Mutating a nanobody against the chaperone Skp

The target was the Escherichia coli chaperone protein Skp: ADKIAIVNMGSLFQQVAQKTGVSNTLENEFKGRASELQRMETDLQAKMKKLQSMKAGSDRTKLEKDVMAQRQTFAQKAQAFEQDRARRSNEERGKLVTRIQTAVKSVANSQDIDLVVDANAVAYNSSDVKDITADVLKQVK

The starting binder was a nanobody (VHH): QVQLVETGGGLVQPGGSLRLSCTASGFDSSRSSTNWVRQAPGKGLEWLSGIWQSPAIEYYADSVKGRFTISRDNAKNTLYLQMNSLQPDDTAVYFCARHRSTQEGFDIAYWGQGTQVTVSS

A model of the two together, with the target as the first chain:
């Protein structure tokens, strides 16, 4: 229990996700739904602006009901989008944890390191404490 | 560069209230959806609430509807989550999260560091 190293897990997850294509996969998976929500947002904004200029009457009342229904639909789709995004991010994070842990173990063994600590959990370390983030990144496939 | 910082967590008794804050830098809130998520010990991520800036539309997960209120202060570039009627199973690390689905990609690192909320008698 003699050698300790640090690793920047946040930076490592981000870089591994980009290196392995996971970031691109997730981006492509959600890009269409995000674009749909933005278009619905723009359409809703236009309808709300139109209401501001309309006089009371049956046409105004019909548009008000349409806006109310569209706001509800937008909220439902936005909720589903965010829930799915969180779920998929969690799934991909779980897969990357295993791959990163394997690489950390490999680097630690090759350098006779007994304990690796996340740099973000460390209040202080001297310059003698090795940062193996770059070495781990090279090992992750 | 986007940086998100959550504050306002702590220990509270059942039935109590807390107000969480999320301050952003490098963030243009006019074109973004910002959200609150949480992760209880040993559990996956749970989405709680989100707000779209324009039009201002707030939405909530069923588990927190009626108890939590999301809001924002654009002048301070700050998002809030008012949490009322807290119960022990609300104990979790709470994160604010930003998606930028069309121009900036989807990146795990767009999360804050989180703030711990513990509901215990």
């Amino acid at each position: 229990a003699d050698k300790i190293a640090i690793v920047n897990m946040g930076s490592l997850f981000q870089q591994v996700a980009q290196k392995t294509g996971v970031s691109n996969t997730l981006e492509n998976e959600f890009k269409g739904r995000a674009s749909e929500l933005q278009r619905m947002e723009t359409d809703l904004q236009a309808k709300m602006k139109k209401l501001q200029s309309m006089k009371a009457g049956s046409d105004r009342t019909k548009l008000e009901k349409d806006v109310m229904a569209q706001r509800q639909t937008f909220a439902q789709k936005a909720q589903a989008f965010e829930q799915d995004r969180a779920r998929r991010s969690n799934e991909e994070r779980g897969k990357l944890v295993t791959r990163i842990q394997t690489a950390v173990k490999s680097v630690a063994n090759s350098q006779d390191i007994d304990l690796v600590v996340d740099a973000n959990a460390v209040a202080y370390n001297s310059s003698d404490v090795k940062d193996i983030t770059a070495d781990v990144l090279k090992q992750v496939k | 560069q986007v940086q998100l910082v959550e504050t306002g967590g702590g220990l509270v008794q059942p039935g109590g209230s807390l107000r969480l804050s999320c301050t952003a830098s490098g963030f243009d809130s006019s074109r973004s959806s910002t959200n609150w998520v949480r992760q209880a010990p040993g559990k996956g991520l749970e989405w709680l609430s989100g707000i779209w800036q324009s039009p201002a539309i707030e939405y909530y997960a069923d588990s927190v509807k009626g108890r939590f209120t999301i809001s924002r202060d654009n002048a301070k570039n700050t998002l809030y989550l008012q949490m009322n009627s807290l119960q022990p199973d609300d104990t979790a690390v709470y994160f604010c999260a930003r998606h930028r689905s069309t121009q900036e990609g989807f990146d795990i690192a767009y999360w804050g560091q989180g703030t711990q909320v513990t509901v215990s008698s």

The site was a largely helical surface of Skp. With residues numbered sequentially along each chain, not by an antibody scheme, the binder's CDR2 set W52 against Skp L37, E41 and F74, and P55 against Skp L44, Q45 and M48. Framework W47 rested on Skp Q79, E82 and Q83, while CDR3 met a charged region around Skp E27, E82 and R85.

All structures and binding effects here, however plausible, were computed rather than measured. Each variant was built on and compared with the best design so far, called the template.

Put simply, W52→Y was predicted to make the binder stick less tightly. The tryptophan had lain against Skp L37, E41 and F74, a partly hydrophobic patch that a smaller, more polar ring may cover less well. The variant could not be placed reliably, so this explanation remained tentative, and the template was unchanged.

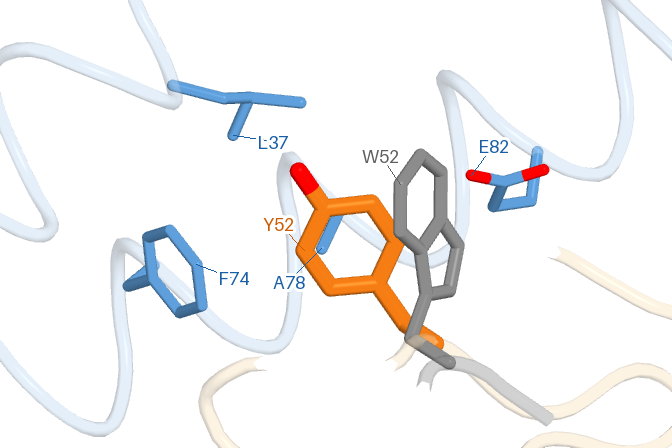
W52→Y near Skp L37, F74, A78 and E82, with the old binder overlaid on the new pose, the old side chain gray, the new one orange and target residues blue. These views use one predicted model apiece and draw its polar contacts as dashes; the discussion ignores those that don't recur across predictions.

With H99→D, the binder's modelled hold on Skp tightened. This CDR3 histidine had leaned on Skp F81 and R85 and hydrogen-bonded to E82. Aspartate instead formed a salt bridge with R85, and the pairing of opposite charges probably accounted for the gain. The variant became the template.

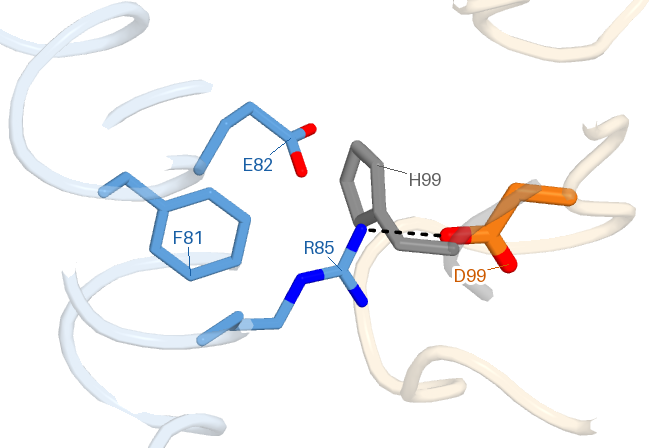
H99→D beside Skp F81, E82 and R85.

In terms of predicted binding, Y59→T/T102→W/Q103→Y left the binder on par with the template. In CDR2, threonine kept the tyrosine's contact with Skp A75 but lost A78. In CDR3, W102 spread over Skp A34, L37, Q38 and F81, where threonine had only grazed Q38, while Y103 gave up Skp K31 for faint contacts with E27 and Q38. Gains and losses may have cancelled, and the mutations were not kept.

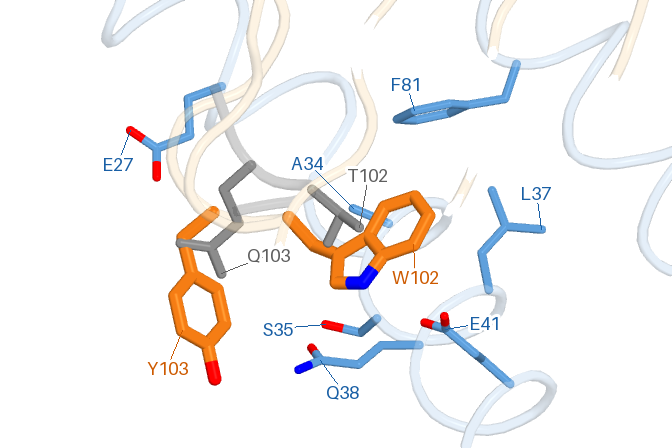
T102→W and Q103→Y among Skp E27, A34, L37, Q38 and F81.

The G105→F mutation was classed by the predictions as affinity-enhancing. This CDR3 glycine had scarcely reached Skp R85, whereas phenylalanine lay against R85, A86 and S89 and made a backbone hydrogen bond to R93. The binder shifted, losing the D99 salt bridge but gaining backbone hydrogen bonds from its R100 to Skp R85 and from its T102 to Skp E27. Burying a large ring presumably outweighed the losses, and this became the template.

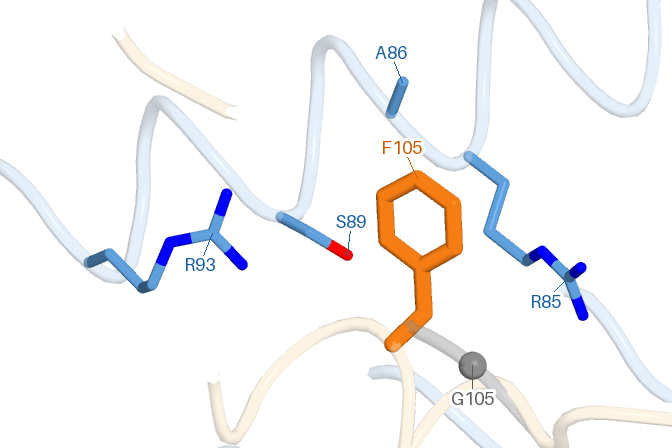
G105→F beside Skp R85, A86, S89 and R93.

Swapping in E104→R was expected to leave an equally good binder. Neither side chain at this CDR3 position kept a lasting contact with Skp, which probably explained why reversing the charge mattered so little. The template retained E104.

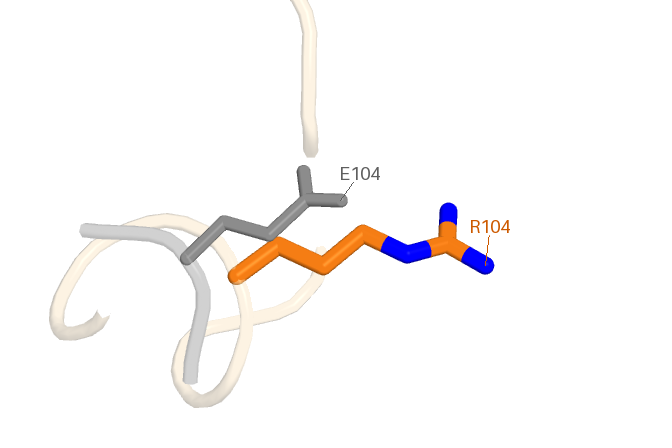
E104→R, with no Skp residue close enough to be drawn.

In short, F105→H made the binder stick far less tightly in the model. The phenylalanine's contacts with Skp R85, A86, S89 and R93 gave way to a hydrogen bond with E82, and the binder moved. Histidine is aromatic but smaller and more polar, so the position seemed to need hydrophobic bulk more than a hydrogen bond. F105 stayed.

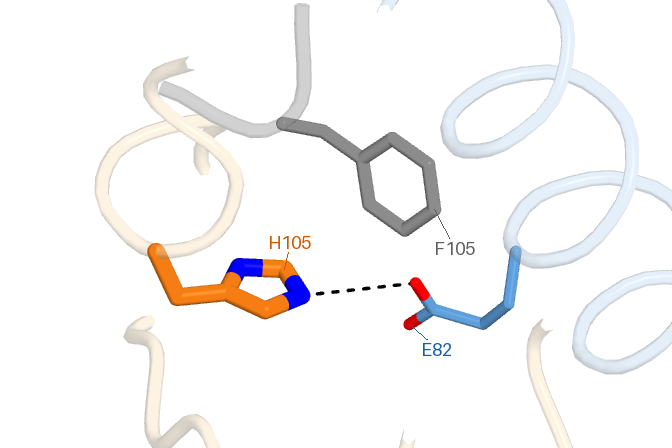
F105→H near Skp E82, with the old binder overlaid on the new pose.

With F106→S, the predicted hold on Skp loosened. This CDR3 ring had nestled among Skp F13, V22, L26 and L96, also reaching S89, E92 and R93. Serine merely brushed Skp S23 and E27. The binder's D99 regained its salt bridge, but leaving that hydrophobic patch without a ring probably cost more, and the variant was set aside.

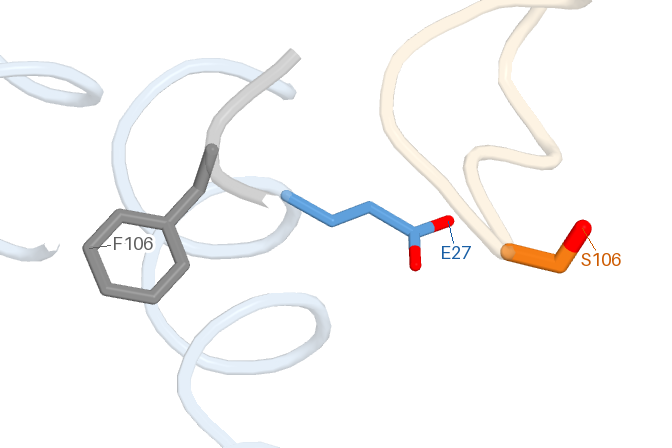
F106→S near Skp E27, with the old binder overlaid on the new pose.

For binding Skp, Q103→R was computed to be on par with the template. Arginine preserved the glutamine's contact with Skp S23 and backbone hydrogen bond to E27, and added side-chain contact with E27 and a hydrogen bond to N24. The binder's W52 meanwhile lost Skp L37, perhaps offsetting those additions. The mutation was not carried forward.

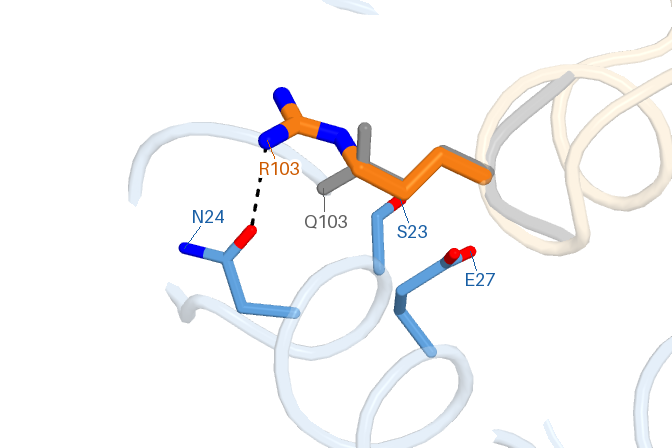
Q103→R beside Skp S23, N24 and E27.

The S54→Q/T102→E/D107→S variant was predicted to be strongly affinity-reducing. In the template, S54 and T102 had made backbone hydrogen bonds to Skp Q45 and E27, respectively, and D107 had skimmed Skp F13 and Q14. A glutamate near Skp E27 might have been repelled, but there was no dependable structure to show this, and no single mutation could be blamed. None was kept.

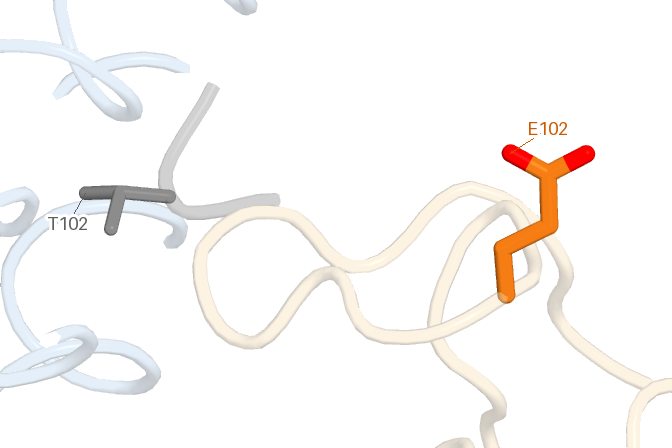
T102→E, with the old binder overlaid on the new pose and no Skp residue close enough to be drawn.

Swapping in Q103→N gave a weaker predicted binder. The shorter amide hydrogen-bonded to Skp S23, but the backbone bond to E27 disappeared. Elsewhere, the binder's I57 lost Skp R71 and A75, and its R100 lost the bond to Skp R85. Asparagine may have drawn the loop into a less favorable arrangement, and the template kept Q103.

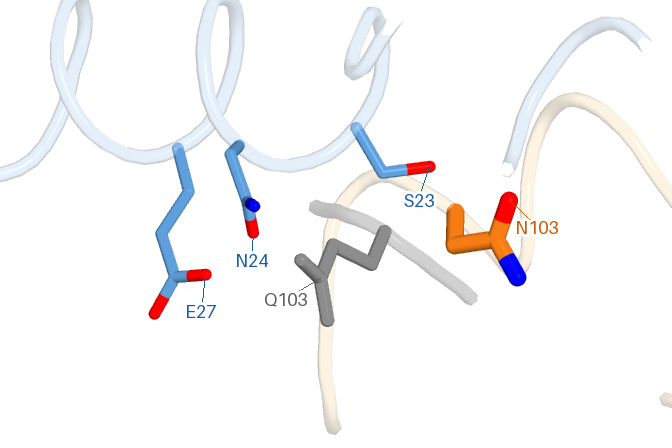
Q103→N beside Skp S23, N24 and E27.

Put simply, R31→G/W52→F/T102→R was expected to make the binder stick less tightly. In CDR1, glycine lost only a glancing contact with Skp E41. F52 kept Skp F74 but not L37 or E41, and R102 left Skp L26, E27 and R85 for Q38 and a salt bridge with E41 as the binder shifted. The new contacts apparently did not repay the losses, though the mutations' effects could not be separated. The template stood.

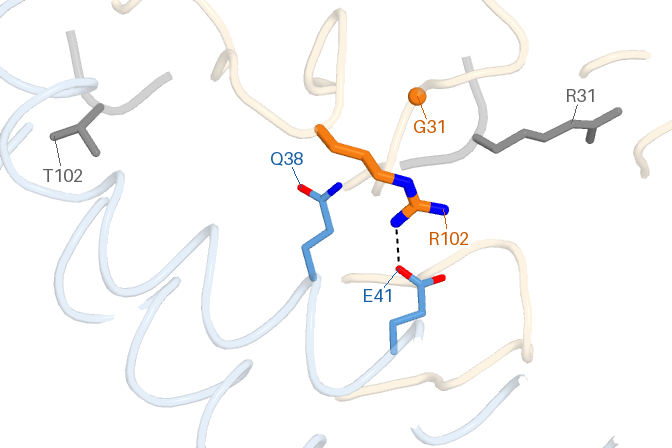
T102→R and R31→G with Skp Q38 and E41, the old binder overlaid on the new pose.

With Q103→G, the modelled hold was essentially unchanged. Glycine hardly met Skp S23 and lost the backbone bond to E27, but the binder's S101 now touched Skp E27 and its D99 again paired with Skp R85. This compensation suggested that the glutamine side chain was dispensable, and that shortness alone had not been asparagine's problem. The mutation was not adopted.

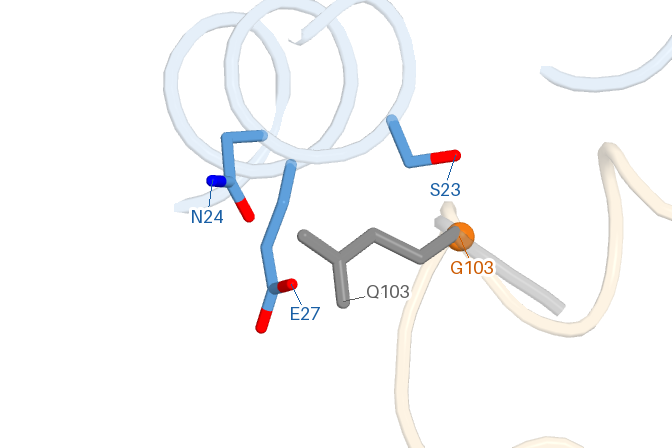
Q103→G beside Skp S23, N24 and E27.

In terms of predicted binding, P55→V/Q103→S/F106→S made the binder slightly superior to the template. Where proline had touched only Skp L44, V55 also reached Q45 and M48 and made a backbone hydrogen bond to R71. S103 left Skp S23 and E27 to hydrogen-bond with S89. S106 made no lasting contact, but the binder shifted so that its F105 took over the patch of Skp F13, V22, L26 and L96. That replacement probably explained why F106→S, harmful alone, was tolerated here. No one mutation could be credited, and all three entered the template.

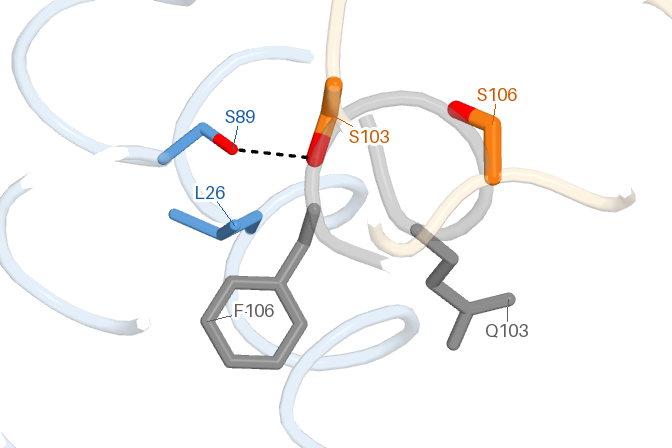
F106→S and Q103→S with Skp L26 and S89, the old binder overlaid on the new pose.

The R31→Q/W52→N/F105→H variant was classed as affinity-reducing in the model. Q31 lost only marginal contacts, and N52 kept Skp F74 and hydrogen-bonded to E41 but lost L37. As the binder moved, H105 abandoned the whole hydrophobic patch for a backbone hydrogen bond to Skp R85. Earlier single mutations pointed to both aromatic positions as likely contributors, and the variant was dropped.

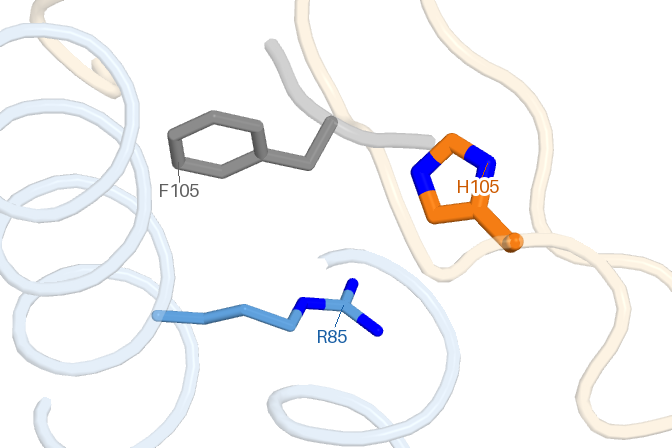
F105→H near Skp R85, with the old binder overlaid on the new pose.

Swapping in T102→S left an equally good predicted binder. Threonine's hydrogen bonds to Skp E82 and R85 vanished, and serine only grazed E27. New hydrogen bonds from the binder's S32 to Skp E41 and from its R100 to the backbone of Skp L26 may have compensated. The template kept T102.

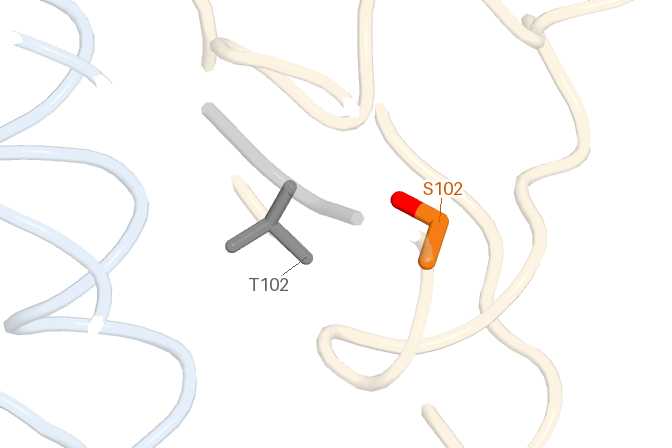
T102→S, with the old binder overlaid on the new pose and no Skp residue close enough to be drawn.

In short, W52→L/R100→G/T102→S was computed to make the binder stick less tightly. Leucine kept Skp E41 and F74 but lost L37, G100 lost a faint contact with Skp R85, and S102 lacked the bonds to Skp E82 and R85. The binder also shifted. Since T102→S alone had been neutral, the smaller residue at 52 or a more flexible loop at 100 was the likelier cause. The template was retained.

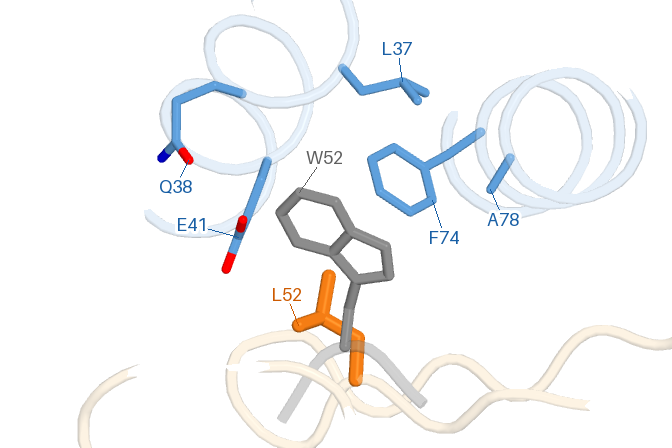
W52→L among Skp L37, Q38, E41, F74 and A78.

The best design overall carried P55→V/H99→D/Q103→S/G105→F/F106→S. It was predicted to bind far better than the start, with moderate confidence in its modelled interface.

Its sequence was: QVQLVETGGGLVQPGGSLRLSCTASGFDSSRSSTNWVRQAPGKGLEWLSGIWQSVAIEYYADSVKGRFTISRDNAKNTLYLQMNSLQPDDTAVYFCARDRSTSEFSDIAYWGQGTQVTVSS

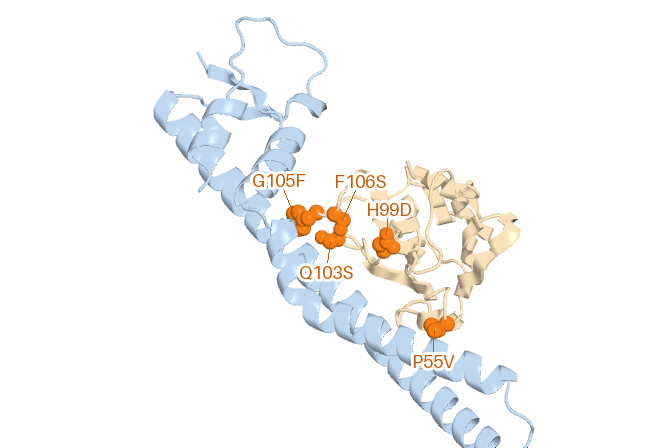
The whole final complex, with Skp pale blue, the binder pale orange and side chains that differ from the start as orange spheres.

The predictions favored a binder with two large aromatic anchors. One was W52, against Skp L37, E41 and F74; every variant replacing it fared worse, although only tyrosine was tried alone. The other was a CDR3 phenylalanine on Skp F13, V22, L26 and L96, supplied first by F106 and finally by F105. Hydrophobic V55 and I57 supported them around Skp L44, M48 and F74, as did aromatic W47 and Y59 around Skp Q79.

Polar residues suited the surface between the anchors. In the final model, the binder's T102 bonded to Skp E82 and R85, its S103 to Skp S89 and its E104 to Skp R93. Aspartate was favored over histidine at binder position 99, though its salt bridge came and went. Such polar contacts often seemed interchangeable, and adding more did not reliably help. The predictions argued against shrinking W52, putting histidine at 105 or asparagine at 103, and removing the ring from Skp's hydrophobic patch without another to take its place.